The target is a Bet_v_1 domain-containing protein from Cephalotus follicularis.

Target sequence: MAQSSLSGKLQGEIETKAPAGKLHDAICKAYLIAKVCPEKIKSVDLQKGHWGTVGSIITWNYLIEGKPEISKTVTEAIDYDNKTLTFKSIEGDILKYYKSFKHNMQAIPNGEGSLVRWTLEYEKLNDDIPDPNSMLDLVTSSCKDVGAYLTRA

Starting binder sequence: LSAVYRDLVKELEKPNPDADEILKYVSLLDDREFIELVKNEAFRKRMKELKKLDKEGKLTKSEKKGYESALDARAKVKERHPEEMQNQ

Predicted starting complex, target first:
């Protein structure tokens, strides 16, 4: 019971007119996200490595329910053929609530656009920690904004 | 043409364009947008200036990285679209 309530997975999907490869590349590289989603993601800063590469370390400044937070991820995996990406949290405010946290994304071709699936995988520090629905909302809405930016006429 | 393309052109038209921003925008263009970019007057002017500065050894680190990246992208897009990149 306690173990099953601590480990969890949330999944959300959005549709976008952006082609899957273009969307995947933009999210992997990450550096325009703060420009596109300034109300939710205040800055995206490369700390180590190169944008869009496995092993890169990125600092994210963002809002969760209006509250500023800062966290760091390592880019754990990128698959350009299947359009997947994994960011693993390694430091910061998110780890005050979760023992582990991963953001997984897949861009799936859908006509000329994409269906984009986000999967959050996590282990809570204790039973009082809620599921990260606000983080899921942040990543899915930000992804939708990036897609709109990429296709805006 | 996307907002990425338009924001890139806006940056290119500034009196003092930011080489790091240009590189970031160019990296997000698809082939159709890049084909349009090589025809753009501001881009052509900037590439000529960068070529001149490169010959003189006066490129900043960011400008050199951006220049070389643009040349590589042009070669790759030309390989994929030879008829549309004719004379580029």
């Amino acid at each position: 019971m306690a173990q099953s309530s601590l480990s969890g997975k949330l999944q959300g999907e959005i549709e976008t007119k952006a082609p899957a490869g273009k969307l995947h590349d933009a999210i992997c590289k990450a550096y325009l996200i703060a420009k596109v989603c300034p109300e939710k993601i205040k800055s995206v800063d490369l700390q180590k490595g190169h944008w869009g590469t496995v092993g890169s370390i990125i600092t994210w400044n963002y809002l969760i329910e209006g509250k500023p937070e800062i966290s760091k991820t390592v880019t754990e995996a990128i698959d350009y053929d299947n359009k997947t990406l994994t960011f693993k949290s390694i430091e910061g405010d998110i780890l005050k609530y979760y023992k582990s946290f991963k953001h997984n994304m897949q861009a799936i071709p859908n006509g000329e656009g994409s269906l984009v699936r986000w999967t959050l995988e996590y282990e809570k520090l204790n039973d009082d920690i809620p599921d990260p629905n606000s983080m899921l909302d942040l990543v899915t809405s930000s992804c939708k904004d990036v897609g709109a930016y990429l296709t805006r006429a | 043409l996307s907002a990425v393309y338009r924001d890139l052109v806006k940056e290119l038209e500034k009196p003092n364009p930011d080489a790091d921003e240009i590189l970031k925008y160019v990296s997000l263009l698809d082939d159709r947008e890049f084909i349009e970019l090589v025809k753009n007057e501001a881009f052509r002017k900037r590439m000529k200036e960068l070529k001149k500065l490169d010959k003189e050894g006066k490129l900043t680190k960011s400008e050199k990285k951006g220049y070389e990246s643009a040349l590589d992208a042009r070669a790759k897009v030309k390989e994929r679209h030879p008829e549309e990149m004719q004379n580029q």

All structures and binding changes described here come from computational prediction, not from laboratory measurement.

## Step 1

What happens when the starting binder, the first reference, receives Lys24Arg in helix 2 and Glu33Leu in helix 3?

Result: Predicted affinity is lower, and the reference stays. In the reference, binder Lys24 lies against target Tyr31, and binder Glu33 forms a salt bridge with target Lys22. Leucine cannot make that bridge, which may matter, but the variant cannot be placed reliably on the target.

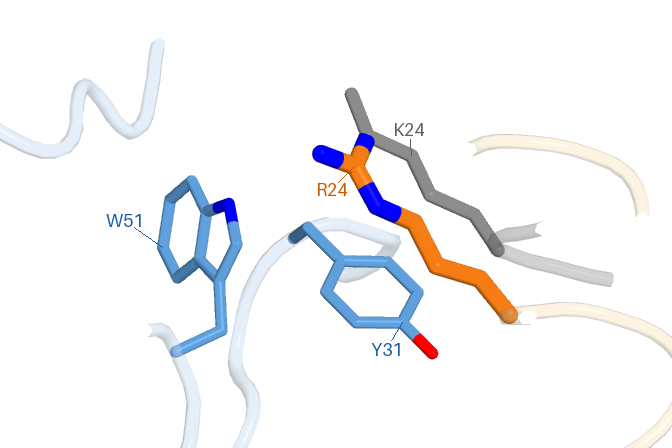
Lys24Arg near target Tyr31 and Trp51, with the old side chain gray, the new one orange and target residues blue. The close-ups each come from a single predicted structure, whose polar contacts are dashed; the description keeps to bonds found in a majority of the models.

## Step 2

How does the binder fare with Asp20Asn and Tyr25Leu in helix 2, plus Lys65Tyr in helix 5?

Result: It is expected to be a much stronger binder and becomes the reference, with all three edits. Tyr25 rested on target Leu32 and Lys35, whereas the smaller leucine only grazes target Tyr31 and Leu32. Tyr65 reaches target His50, where lysine had no lasting contact, and binder Leu28 gains target Asp25. Position 20 makes no stable contact either way. Less crowding and a new aromatic contact are both plausible causes.

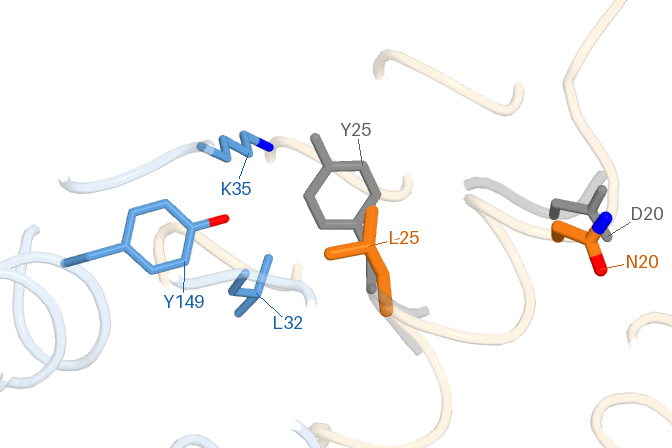
Tyr25Leu and Asp20Asn with target Leu32, Lys35 and Tyr149.

## Step 3

What do Ala3Pro in helix 1 and Leu28Phe in helix 2 do?

Result: They are predicted to destabilize the complex greatly and are dropped. Proline keeps alanine's contact with target Tyr149. Phe28 retains target Ala26, Tyr31 and Leu32 but trades Asp25 for Lys29, while binder Asp30 and Glu33 lose their salt bridges to target Lys22. The larger ring may push this stretch out of position, though proline could also disturb helix 1.

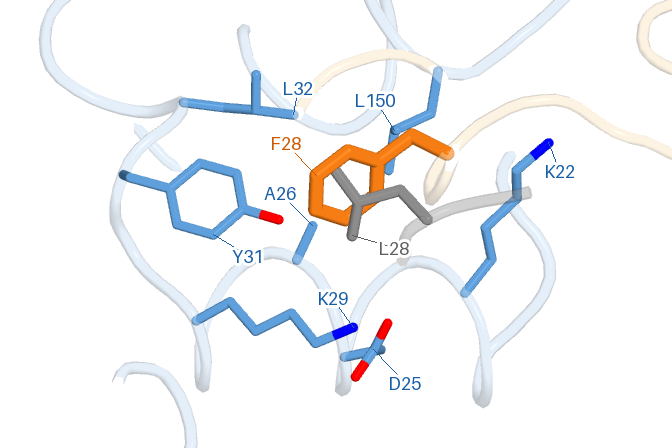
Leu28Phe among target Asp25, Ala26, Lys29, Tyr31 and Leu32.

## Step 4

Do Ser27Pro and Leu28Arg, both in helix 2, help or hurt?

Result: The predicted effect is strongly negative, so the reference stands. Binder Ser27 hydrogen-bonds to target Lys29 and Tyr31, and Leu28 nestles against target Ala26 and Leu32. No dependable pose emerges for the variant. Proline probably strains the helix, and arginine would put a charge into a partly nonpolar patch.

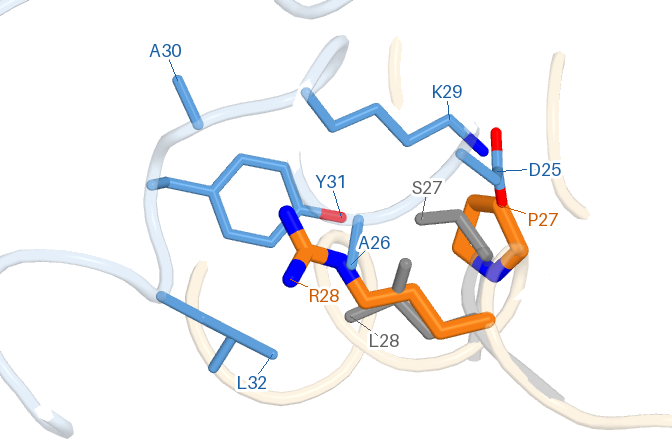
Leu28Arg and Ser27Pro overlaid on the reference pose, near target Ala26, Lys29, Tyr31 and Leu32.

## Step 5

What follows from Glu21Asn in helix 2 and Asp30Glu in the next loop?

Result: The pair is predicted to impair binding and is not kept. Binder Glu21 brushed target Lys35, but asparagine has no stable partner. Glu30 preserves the salt bridge to target Lys22, while binder Leu28 loses target Asp25. Removing a negative charge near Lys35 may contribute, as may the longer side chain at 30.

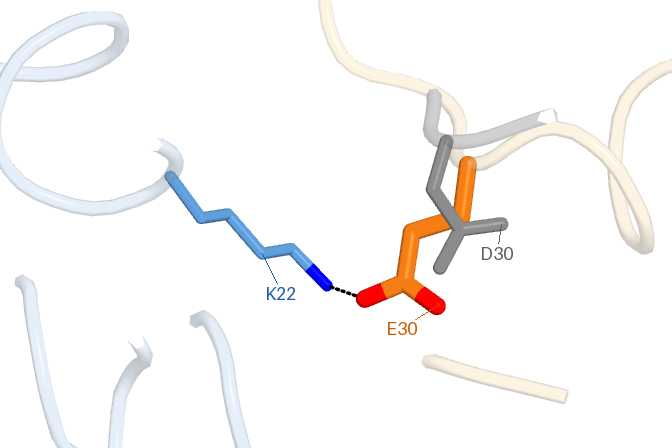
Asp30Glu beside target Lys22.

## Step 6

How does the complex respond to Ser27Tyr in helix 2 and Lys61Leu in helix 5?

Result: Predicted affinity is far lower, and neither edit is retained. The variant's placement is uncertain. Because binder Lys61 had no regular contact, the likelier cause is a bulky tyrosine where serine fitted closely against target Lys29 and Tyr31.

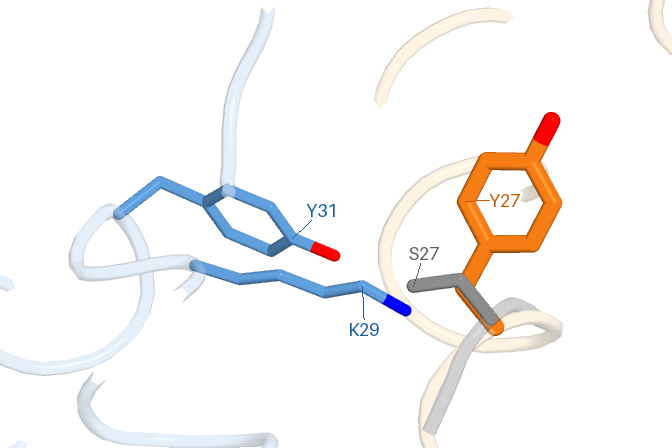
Ser27Tyr with target Lys29 and Tyr31.

## Step 7

What if Asp30Glu is paired with Glu21Gln?

Result: A much weaker binder is expected, leaving the reference unchanged. Binder Gln21 loses the light contact with target Lys35. Glu30 touches target Lys22 without a salt bridge, and binder Glu33 loses its own bridge to that lysine. Only position 21 differs from step 5, so glutamine appears less suitable than asparagine here, although the contacts do not show why.

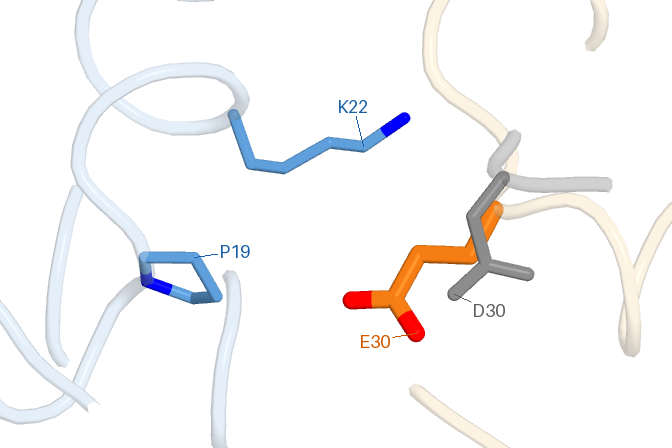
Asp30Glu near target Pro19 and Lys22.

## Step 8

What is the effect of combining Asp7Glu in helix 1 with Asp30Ser and Lys61Pro?

Result: The combination is predicted to impair binding severely and is discarded. In the reference, binder Asp7 pairs with target Lys35 and hydrogen-bonds to Tyr149, while binder Asp30 pairs with target Lys22. Lengthening the first acid and removing the second could upset both sites, but the variant has no trustworthy pose to confirm this.

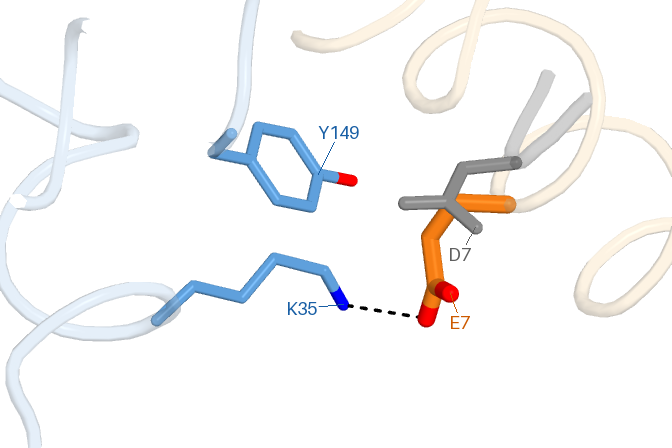
Asp7Glu with target Lys35 and Tyr149.

## Step 9

How do Lys24Arg, Leu28Tyr and Asp30Glu perform together?

Result: Predicted affinity falls sharply, and the reference holds. Binder Arg24 keeps lysine's contacts with target Tyr31, and Glu30 still pairs with target Lys22. Tyr28 adds a hydrogen bond to the backbone of target Ala26 but, like phenylalanine, trades Asp25 for Lys29. Binder Glu33 again loses its salt bridge. The parallel with step 3 suggests that a ring is too large at 28.

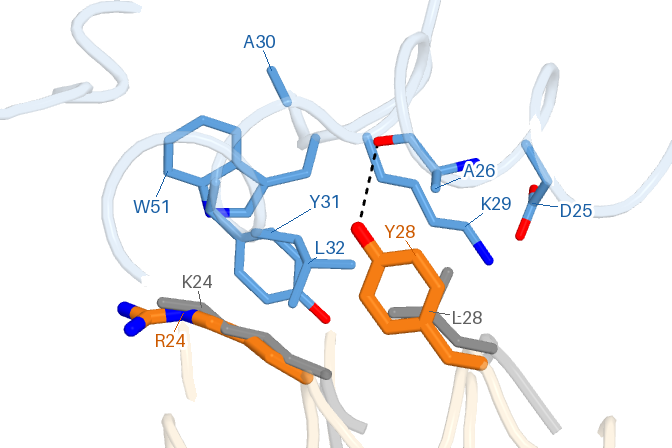
Leu28Tyr and Lys24Arg near target Ala26, Lys29, Tyr31, Leu32 and Trp51.

## Step 10

What comes of Lys24Met with Glu33His?

Result: The predicted effect is negative, so both are set aside. Binder Met24 touches target Tyr31 and Trp51 but lacks the backbone hydrogen bond that Lys24 made to Tyr31. His33 gives up the salt bridge to target Lys22, and binder Ser27 loses its hydrogen bonds. New contacts between the binder's N-terminus and target Leu150 and Ala153 apparently do not compensate.

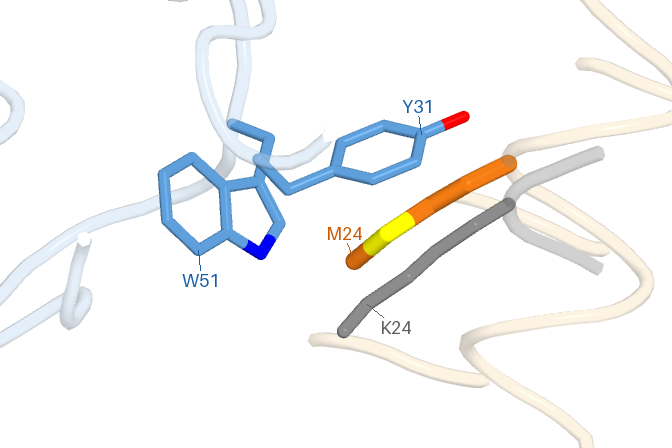
Lys24Met beside target Tyr31 and Trp51.

## Step 11

What happens with Leu23Gly in helix 2 and Lys61Pro in helix 5?

Result: These edits are predicted to stabilize the complex, and both enter the reference. Neither position contacts the target consistently, before or after. However, binder Tyr65 now lies against target Trp51 and hydrogen-bonds to its backbone, while binder Ser27 loses its bond to target Tyr31. The effect is probably indirect, perhaps a repositioning of helix 5. Lys61Pro also appeared in step 8, so an edit's value depends on its company.

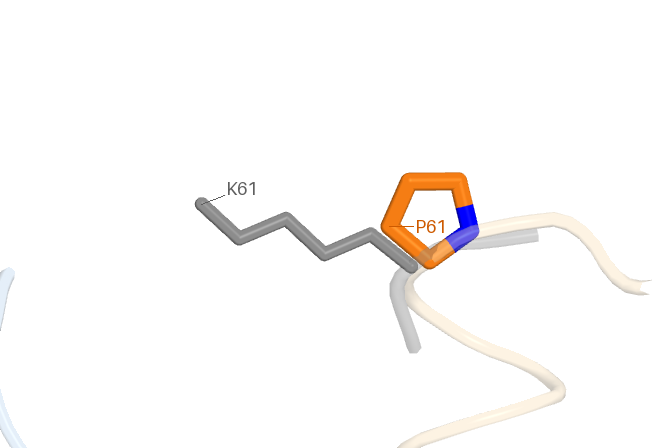
Lys61Pro, with the earlier binder overlaid on the variant's pose and no target residue close enough to draw.

## Step 12

Do Arg6Glu in helix 1 and Glu33Asp raise or lower predicted affinity?

Result: Predicted affinity is much lower, and the step 11 design remains the reference. Binder Arg6 hydrogen-bonded to the backbone of target Arg152 and Ala153, despite sitting near Arg152's positive charge. Glutamate removes that repulsion but cannot donate those bonds and scarcely reaches either residue. Asp33 loses only a faint contact with target Lys22, so position 6 is the likelier cause.

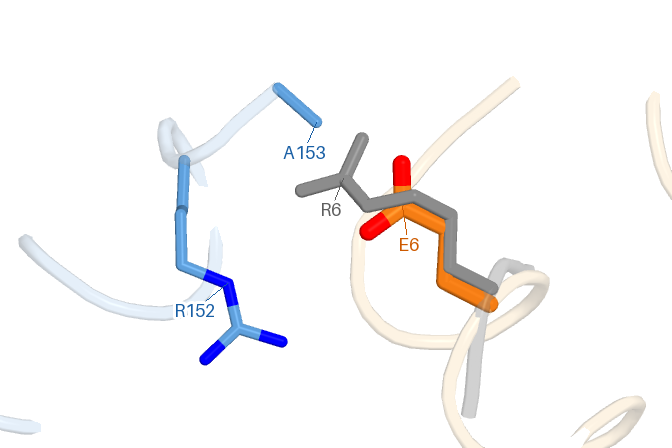
Arg6Glu with target Arg152 and Ala153.

## Step 13

How does the binder fare with Lys24Val and Tyr65Phe?

Result: The edits are predicted to improve binding, and the variant becomes the reference. The pose shifts. Binder Val24 contacts target Leu32, whereas lysine lay against Tyr31 and Trp51. Phe65 stays on Trp51 without tyrosine's hydrogen bond. Binder Val4 gains target Leu150 and binder Asp18 bonds to target Tyr31, while binder Asp7 loses its salt bridge to target Lys35. Better nonpolar packing may outweigh the lost polar bonds, but neither edit can be credited alone.

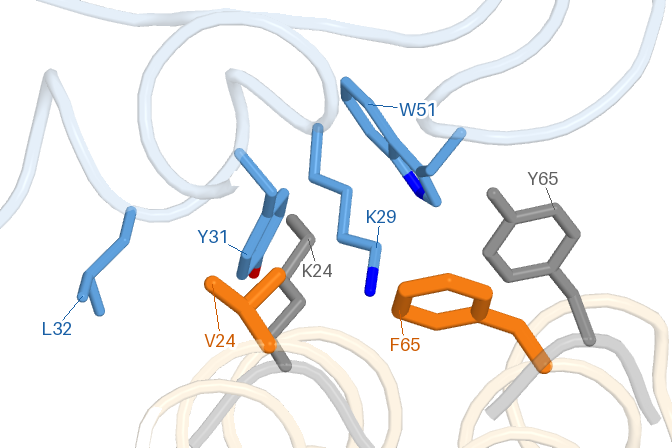
Tyr65Phe and Lys24Val, with the earlier binder overlaid on the variant's pose, near target Lys29, Tyr31, Leu32 and Trp51.

## Step 14

What do Glu21Lys and Leu25His do in helix 2?

Result: The predicted effect is large and negative, so neither is kept. In this reference, binder Glu21 forms a salt bridge with target Lys35. Lysine reverses that charge and touches only target Tyr31. His25 hydrogen-bonds to target Tyr149 instead of packing against Leu32 and Tyr149, and binder Val24 also leaves Leu32. Both charge pairing and nonpolar cover seem to suffer.

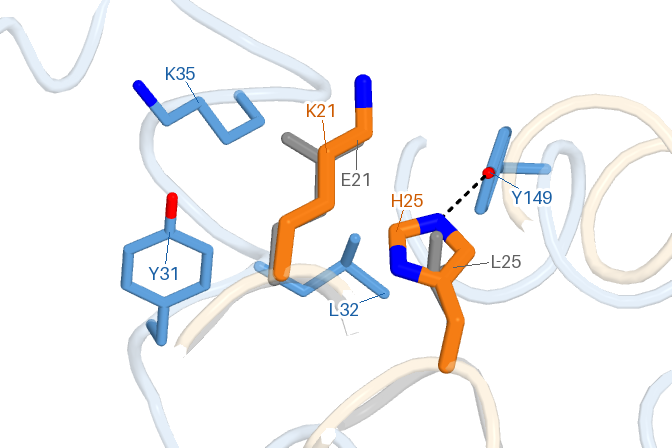
Glu21Lys and Leu25His with target Tyr31, Leu32, Lys35 and Tyr149.

## Step 15

What is the outcome of Arg6Leu and Asp7Tyr in helix 1?

Result: The variant is expected to be a far weaker binder and is not adopted. Leu6 cannot make arginine's hydrogen bond to the backbone of target Ala153. Tyr7 still touches target Tyr149 but lacks aspartate's hydrogen bond. This part of the target seems to need polar partners more than nonpolar bulk.

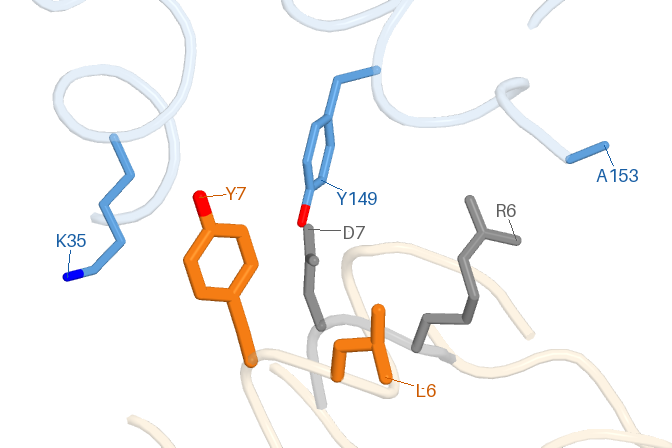
Asp7Tyr and Arg6Leu near target Lys35, Tyr149 and Ala153.

## The final design

The best design comes from step 13 and carries Asp20Asn, Leu23Gly, Lys24Val, Tyr25Leu, Lys61Pro and Lys65Phe. Its interface is modelled with confidence, and its predicted affinity is much higher than that of the start.

Final binder sequence: LSAVYRDLVKELEKPNPDANEIGVLVSLLDDREFIELVKNEAFRKRMKELKKLDKEGKLTPSEKFGYESALDARAKVKERHPEEMQNQ

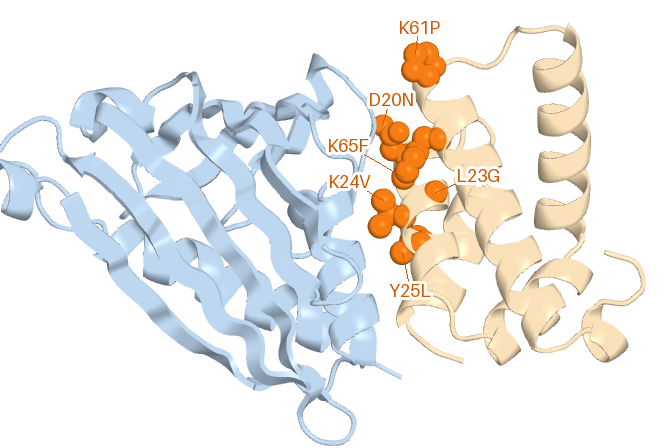
The whole final complex, with the target pale blue, the binder pale orange and side chains that differ from the start as orange spheres.

## What this target wants

Since edits always came in groups, preferences at single positions are inferences. The predictions favor aliphatic side chains in binder helix 2: Val24 and Leu25 on target Leu32, and Leu28 against target Ala26 and Leu150. They also favor an aromatic ring at binder position 65, facing target Trp51.

In binder helix 1, compact Ala3 and Val4 rest on target Tyr149, with Arg6 hydrogen-bonding to the backbone of target Ala153 and Asp7 to Tyr149. Binder Asp18 and Glu21 supply negative charge for target Lys35, Asn20 bonds to target Trp51, and the small Ser27 bonds to target Lys29.

The predictions argue against rings or arginine at binder position 28, proline or tyrosine at 27, histidine at 25, loss of the acid at 21, and replacing Arg6 or Asp7. Every variant altering binder Asp30 or Glu33 is also predicted to bind more weakly, although neither is a steady contact in the final pose.